The target was an HTH psq-type domain-containing protein from Bifidobacterium.

Its sequence: MTIDKKVDCIKLAKAVVRQTRNDVLISKTQMTDIAVRCNRNRTTVSRALDTEDMTLSMWFASVSESEIDPLQLINEKIQEQSALADA

The binder was a nanobody, which started as: EVQLVESGGGLVQPGGSLTLSCAASGFTISWYRMAWYRQAPGKKRELVAGIRSNGRTEYADSVKGRFTISRDNAKNSVYLQMNSLRAEDTAVYYCAAIFFSTSLGRRVPYWGQGTLVTVSS

Folding the sequences together gives this model.
């Protein structure tokens, strides 16, 4: 019987949003464009990215405006979590 | 497998029109910037038109007012309407899907195989 390592959902979610924030900044994606796309205030979007706690609608707007593939990003963070747990 | 397949190229007379199509498979274009590039013999590949995920477009100066890029995310396809064609538009036209690479910190393309457009009498 192999002991399964549990997914740390809080760390995974924070890693996804942290990467999204960095990519938004590096790609120079405009916060106002993200806010329009998810029907929110710019400051609400900015705060969610900074606190690493973001609704799905804001997150999808963020990755869509930055032209990031959400499946690739999530998969990369899941793989990174597995590699760190094994180390 | 990720694929971009261009179609609609052919021979057309100066002043004529063509519509190029690009069908994507293996991924959903809605998250990607899509673009058309072209390459004439002995020339570098150049951007013709681009369309962002939010619908914003850009055009090379040489094609503004004559070409229109569009996307249909439901059909996973991108189009280039080419009007008032000229001999200098003769080239192989390539569809590209452009995404932001987190590991490289920059945008990178996936390329199609190309479709030949010849503008000649």
């Amino acid at each position: 019987m192999t002991i399964d390592k549990k997914v740390d959902c809080i760390k995974l979610a924070k890693a996804v949003v942290r990467q999204t924030r960095n990519d938004v900044l590096i790609s120079k994606t405009q916060m106002t464009d993200i806010a329009v796309r998810c029907n929110r205030n710019r400051t609400t979007v900015s705060r969610a990215l900074d606190t690493e706690d973001m609704t799905l609608s804001m997150w999808f707007a963020s990755v869509s405006e930055s032209e990031i593939d959400p499946l690739q990003l999530i998969n990369e963070k899941i793989q990174e979590q597995s590699a760190l747990a094994d180390a | 497998e990720v694929q971009l397949v261009e179609s609609g190229g052919g021979l057309v007379q100066p002043g004529g029109s063509l519509t190029l199509s690009c069908a994507a498979s293996g991924f959903t274009i809605s998250w990607y910037r899509m673009a058309w590039y072209r390459q004439a013999p002995g020339k570098k590949r150049e951007l013709v038109a681009g369309i962002r995920s939010n619908g914003r477009t850009e055009y090379a100066d040489s094609v503004k007012g004559r070409f229109t890029i569009s996307r249909d995310n439901a059909k996973n396809s991108v189009y280039l309407q080419m009007n008032s064609l000229r001999a200098e538009d003769t080239a192989v036209y390539y569809c590209a899907a452009i995404f932001f690479s987190t590991s490289l910190g920059r945008r990178v393309p996936y390329w199609g195989q190309g479709t030949l457009v010849t503008v000649s009498s």

Numbering is sequential along each chain, not by an antibody scheme. The target's site was mostly helical. It included nonpolar Phe60, Val63 and Pro70, a stretch from Gln19 to Ser27, and an acidic run in which Glu65 led into a loop bearing Glu67 and Asp69. Every structure and outcome here was computed, and no affinity was measured. Each candidate carried one binder mutation and was compared with the best design so far, the incumbent.

## Candidate 1

We begin in CDR1 with p.Trp31Phe. The tryptophan had rested against target Phe60, Val63, Ser64 and Pro70. The candidate ranked worse and could not be placed reliably on the target. Perhaps the smaller ring covered that patch less fully.

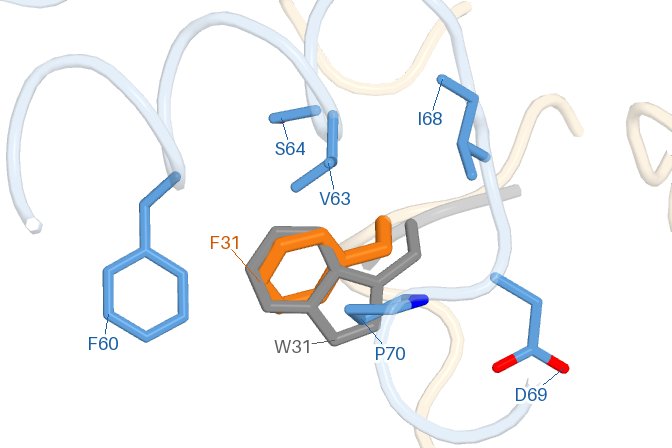
Binder p.Trp31Phe, old side chain gray and new orange, with target residues including Phe60, Val63 and Pro70 in blue. In every panel, a dashed line is a polar contact in that particular model; the description keeps to bonds found in a majority of the models.

## Candidate 2

In CDR2, p.Asn54His replaced an asparagine that hydrogen-bonded to target Glu65. This was a far poorer predicted binder, with no trustworthy model of the complex. The bulkier ring may have been unable to reproduce the amide's bonding geometry.

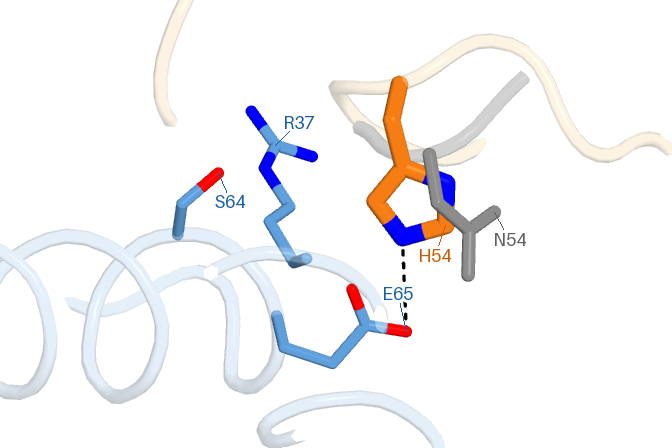
Binder p.Asn54His beside target Arg37, Ser64 and Glu65.

## Candidate 3

Next, p.Arg33Gln changed a CDR1 arginine that lay against target Glu67 and formed a salt bridge with it. The candidate came out far behind in the prediction. Its placement was uncertain, but losing a positive charge beside an acidic loop was a plausible cause.

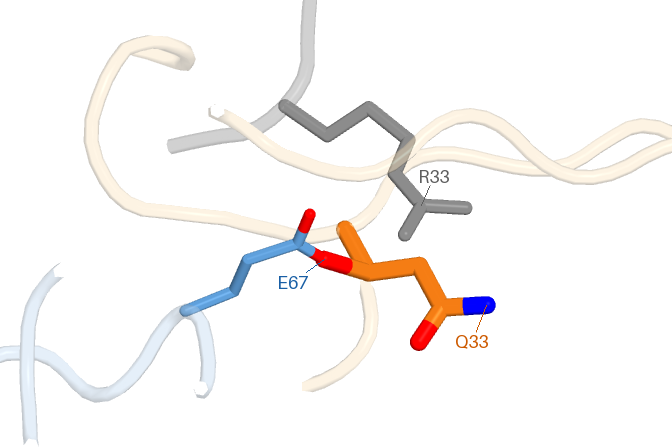
Binder p.Arg33Gln with target Glu67.

## Candidate 4

The CDR2 serine replaced in p.Ser53Tyr had hydrogen-bonded to the backbone of target Ser64, while its own backbone bonded to target Glu67. Tyrosine ranked far worse. No dependable arrangement emerged, possibly because there was too little room for a ring.

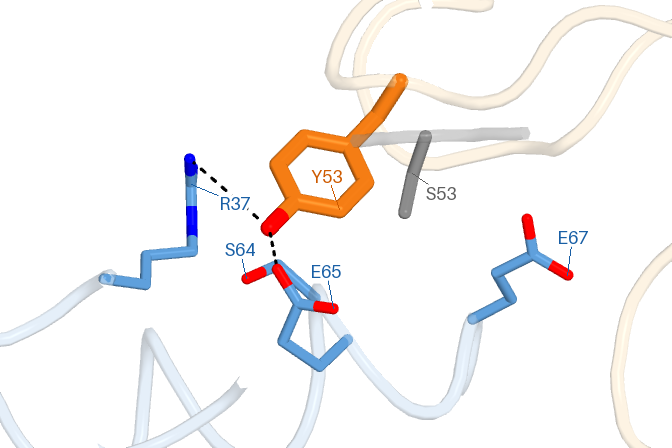
Binder p.Ser53Tyr near target Arg37, Ser64, Glu65 and Glu67.

## Candidate 5

In CDR3, p.Gly105Asn added a side chain where glycine had only grazed target Ile26. It underperformed heavily in silico, leaving the complex unresolved. So faint a contact did not explain this; the loop may have needed glycine's flexibility.

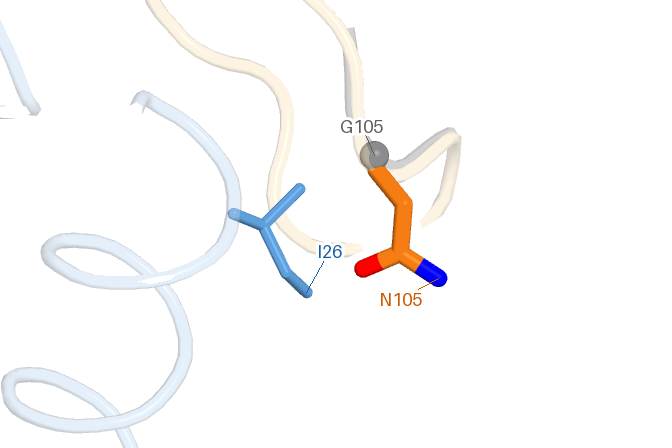
Binder p.Gly105Asn with target Ile26.

## Candidate 6

With p.Ser53Asp, an acid replaced the serine bonded to target Ser64 and Glu67. The result was a far poorer predicted binder whose position remained in doubt. A negative charge near target Glu65 and Glu67 was probably unwelcome.

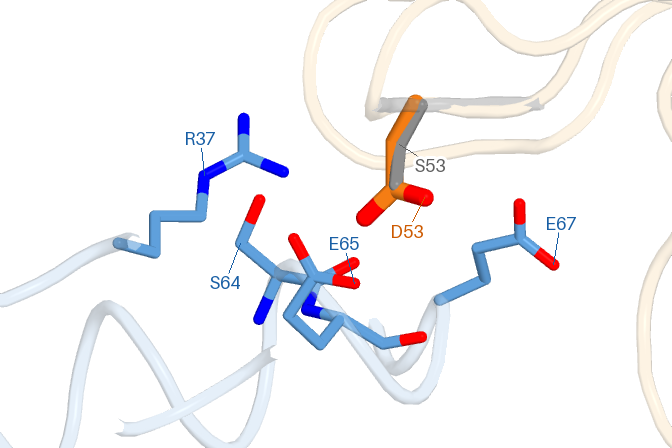
Binder p.Ser53Asp laid onto the earlier design's pose, with target Arg37, Ser64, Glu65 and Glu67.

## Candidate 7

Back in CDR1, p.Ser30Met altered a serine that just brushed target Ser64. It came out ahead in the prediction and became the incumbent. Methionine made no lasting contact with the target, so contacts did not explain the gain. An effect on loop shape was one possibility.

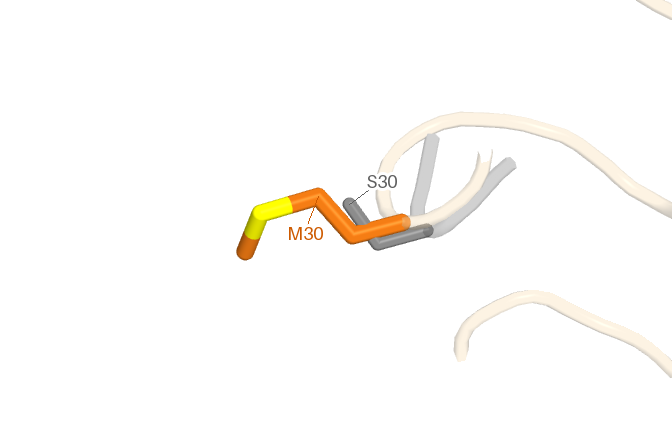
Binder p.Ser30Met, with no target residue close enough to draw.

## Candidate 8

Now p.Trp31Phe was made alongside binder Met30, with the tryptophan still against target Phe60, Val63, Ser64 and Pro70. It ranked about level, and the incumbent stayed. Phenylalanine reached the same partners, suggesting that a smaller ring could suffice in this background. Notice that a mutation's cost can depend on its neighbours.

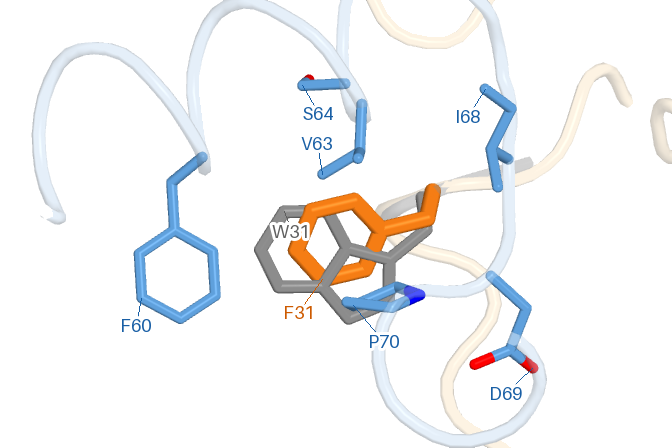
Binder p.Trp31Phe among target Phe60, Val63, Ser64 and Pro70.

## Candidate 9

In CDR3, p.Thr102Ser removed a methyl group from a threonine that touched target Gln19 and Asp23 and hydrogen-bonded to the latter. This was a better predicted binder and was carried forward. Serine kept the Gln19 contact and the hydrogen bond, so the hydroxyl was probably the useful part at this polar spot.

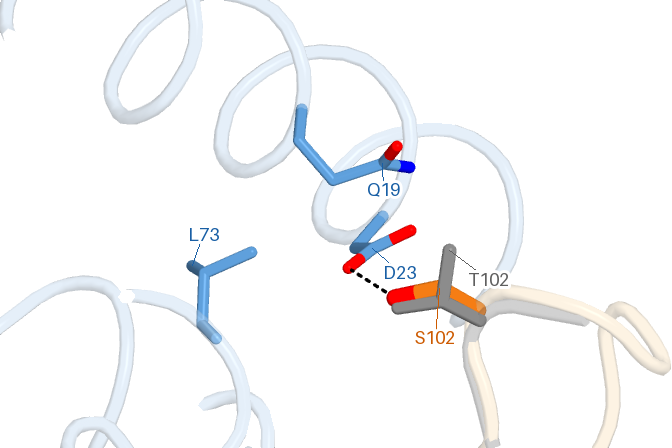
Binder p.Thr102Ser with target Gln19, Asp23 and Leu73.

## Candidate 10

On this incumbent, p.Trp31Phe again replaced the tryptophan covering target Phe60, Val63, Ser64 and Pro70. The prediction was essentially unchanged, and tryptophan was retained. The contacts persisted, consistent with either ring fitting here.

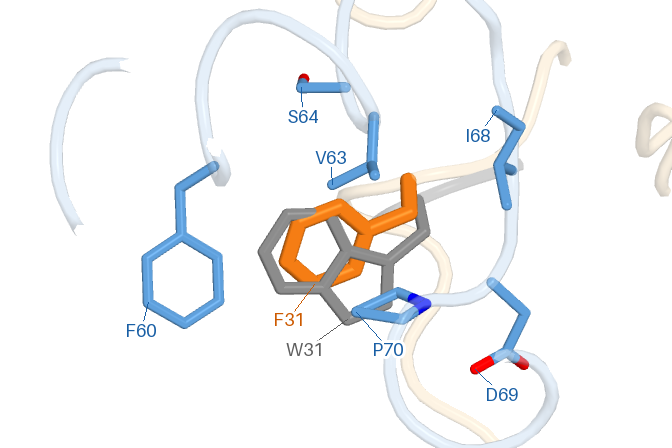
Binder p.Trp31Phe facing target Phe60, Val63, Ser64 and Pro70.

## Candidate 11

Over that same target patch, p.Trp31Ile exchanged the ring for a branched aliphatic chain. It ranked far worse, and the model settled on no convincing complex. Being hydrophobic was apparently not enough without a broad, flat face.

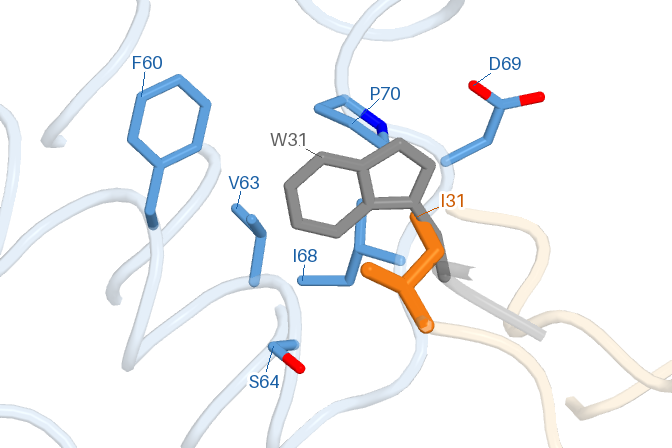
Binder p.Trp31Ile with target Phe60, Val63, Ser64 and Pro70.

## Candidate 12

The CDR3 arginine changed by p.Arg107Gln had formed a salt bridge with target Glu67 and a hydrogen bond to the backbone of target Ser66. The candidate underperformed in silico. Glutamine offered only a hydrogen bond to Glu67, likely a poor substitute for paired charges.

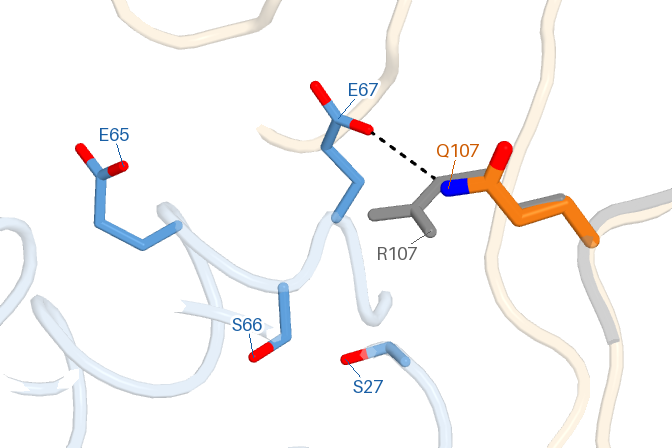
Binder p.Arg107Gln near target Ser27, Glu65, Ser66 and Glu67.

## Candidate 13

Then p.Ser102Pro replaced the serine that touched target Gln19 and bonded to target Asp23. It came out far behind in the prediction. Proline scarcely reached either partner. Elsewhere, binder Trp31 lost target Val63, binder Tyr32 lost its hydrogen bond to target Gln72, and binder Phe100 lost its backbone bond to target Glu67. Besides lacking a hydroxyl, rigid proline may have bent CDR3 and shifted the binder.

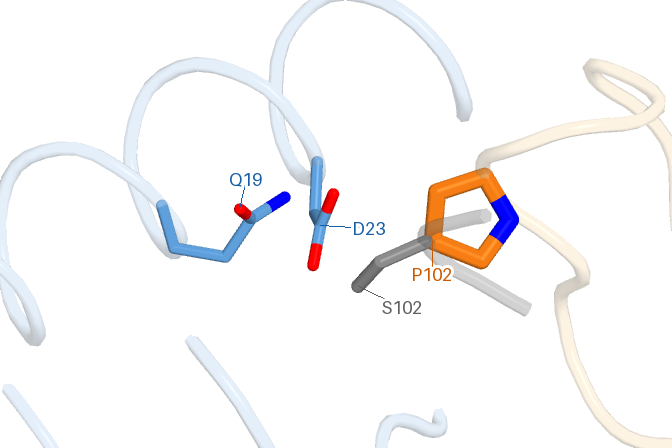
Binder p.Ser102Pro beside target Gln19 and Asp23.

## Candidate 14

In CDR1, p.Phe27Ile changed a phenylalanine with no consistent target contact. It ranked better and became the incumbent. Isoleucine only skimmed target Asp69, too little to account for the result, though it may have helped seat the loop.

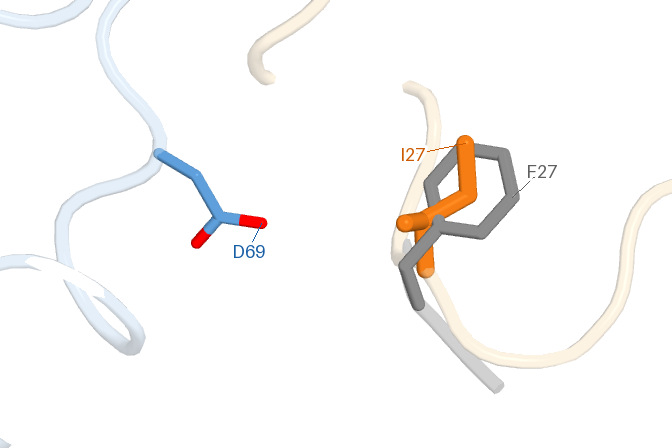
Binder p.Phe27Ile with target Asp69.

## Candidate 15

Here p.Ser53Asp returned, with the serine now hydrogen-bonded to both the backbone and side chain of target Ser64. The candidate was a poorer predicted binder. Aspartate formed a salt bridge with target Arg37, but binder Trp31 lost target Val63 and Ser64, and binder Asn54 lost its bond to target Glu65. The new charge pair seemingly did not repay that disruption.

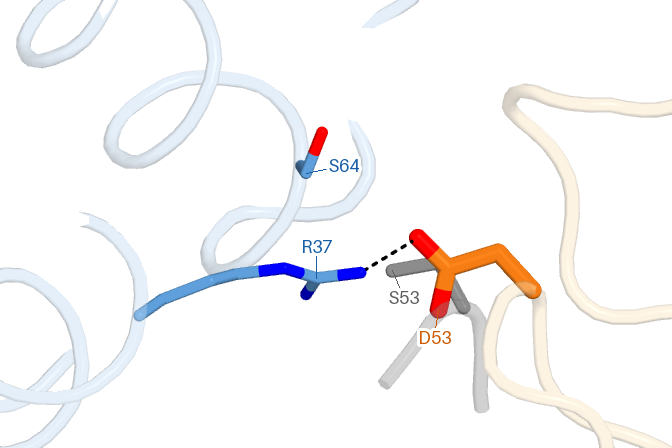
Binder p.Ser53Asp beside target Arg37 and Ser64.

## Candidate 16

In CDR3, p.Phe100Trp enlarged a residue that lay on target Asp23, Ile26 and Ser27 and bonded backbone to backbone with target Glu67. It performed about equally in silico and was not kept. Tryptophan preserved those interactions, adding a hydrogen bond to target Asp23 and contact with target Ile68. Phenylalanine may already have covered the useful surface.

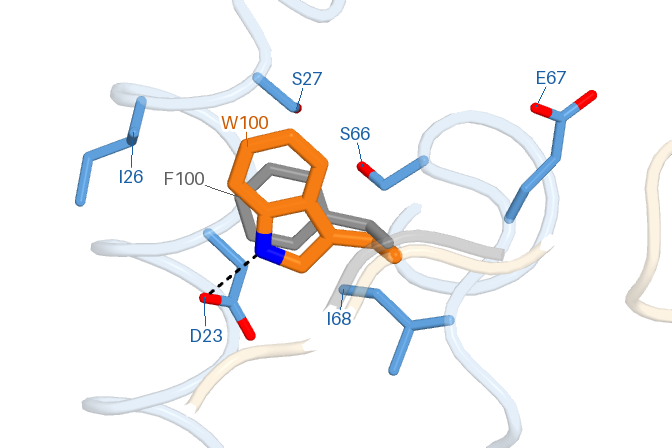
Binder p.Phe100Trp with target Asp23, Ile26, Ser27, Glu67 and Ile68.

## Candidate 17

With p.Trp31Met, a flexible chain replaced the ring on target Phe60, Val63, Ser64 and Pro70. It ranked far worse. Methionine reached only Ser64 and Pro70. Binder Ser53 traded a bond to target Ser64 for one to Glu67, and binder Arg107 gained one to the target's Ser66 backbone. As with isoleucine, the missing aromatic face was the likely problem.

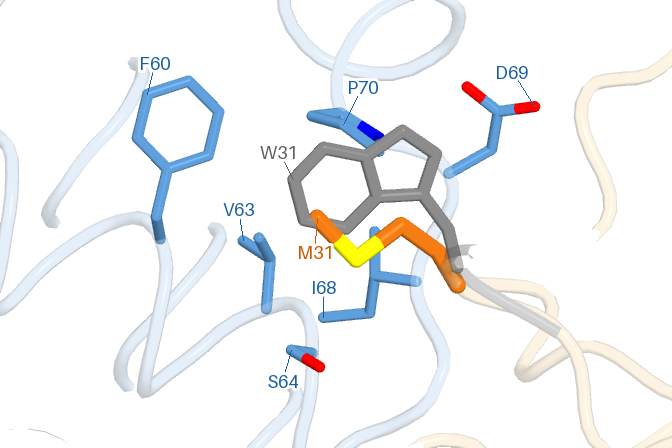
Binder p.Trp31Met among target Phe60, Val63, Ser64 and Pro70.

## Candidate 18

Next, p.Phe100Val shortened the side chain lying on target Asp23, Ile26 and Ser27. The candidate came out behind in the prediction. Valine still touched them but lost the backbone bond to target Glu67. Binder Ser53 again swapped a bond from target Ser64 to Glu67, binder Ser102 bonded to target Gln19, and binder Arg107 met target Ser27. These adjustments apparently could not replace the ring.

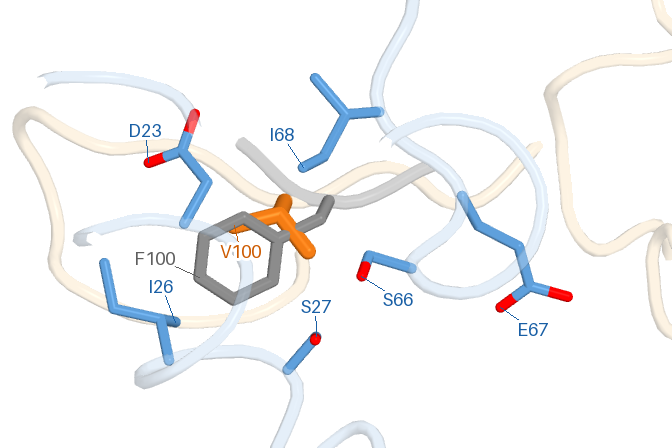
Binder p.Phe100Val near target Asp23, Ile26, Ser27 and Glu67.

## Candidate 19

With p.Phe100Thr, a small polar residue replaced the same ring on target Asp23, Ile26 and Ser27. It ranked worse. Threonine kept those contacts and the backbone bond to target Glu67, and added a hydrogen bond to the target's Ser66 backbone. Binder Ser53 and Ser102 gained bonds to target Glu67 and Gln19, respectively. Aromatic bulk therefore seemed to matter more than extra hydrogen bonds.

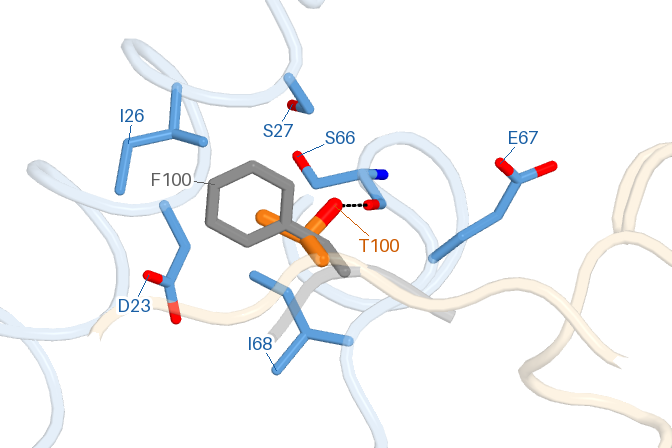
Binder p.Phe100Thr with target Asp23, Ile26, Ser27, Ser66 and Glu67.

## The design and its interface

The best design combined p.Phe27Ile, p.Ser30Met and p.Thr102Ser. It was a far better predicted binder than the start, with a confidently modelled interface.

Its sequence: EVQLVESGGGLVQPGGSLTLSCAASGITIMWYRMAWYRQAPGKKRELVAGIRSNGRTEYADSVKGRFTISRDNAKNSVYLQMNSLRAEDTAVYYCAAIFFSSSLGRRVPYWGQGTLVTVSS

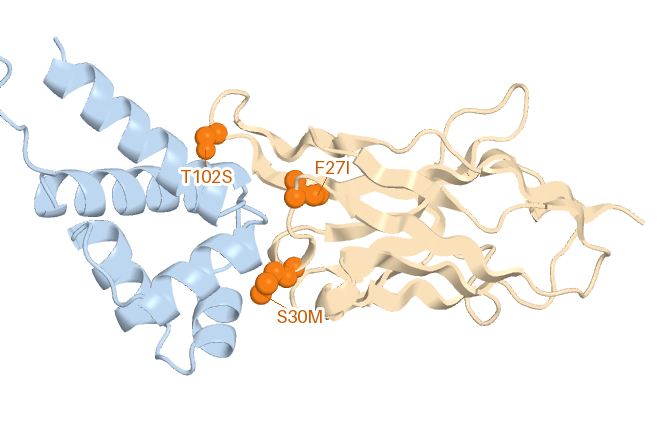
The whole final complex, target pale blue and binder pale orange, with side chains that differ from the start as orange spheres.

So what did this target want? The predictions favored aromatic rings at binder position 31, over target Phe60, Val63 and Pro70, and at binder position 100, over target Asp23, Ile26 and Ser27. Tryptophan was the safer choice at 31, while phenylalanine and tryptophan both served at 100.

Around these rings, they favored binder Arg33 and Arg107 beside target Glu67, and small hydrogen-bonding residues: binder Ser53, Asn54 and Ser102 facing target Ser64, Glu65 and Asp23, respectively. Binder Tyr32 bonded to target Asp69 and Gln72, and binder Arg56 paired with target Asp33, though neither was varied. Binder Ile27, Met30 and Gly105 were preferred despite little or no contact.

In the binder, the predictions disfavored giving up either ring, neutralizing Arg33 or Arg107, bulk or negative charge at 53, histidine at 54, proline at 102 and asparagine at 105.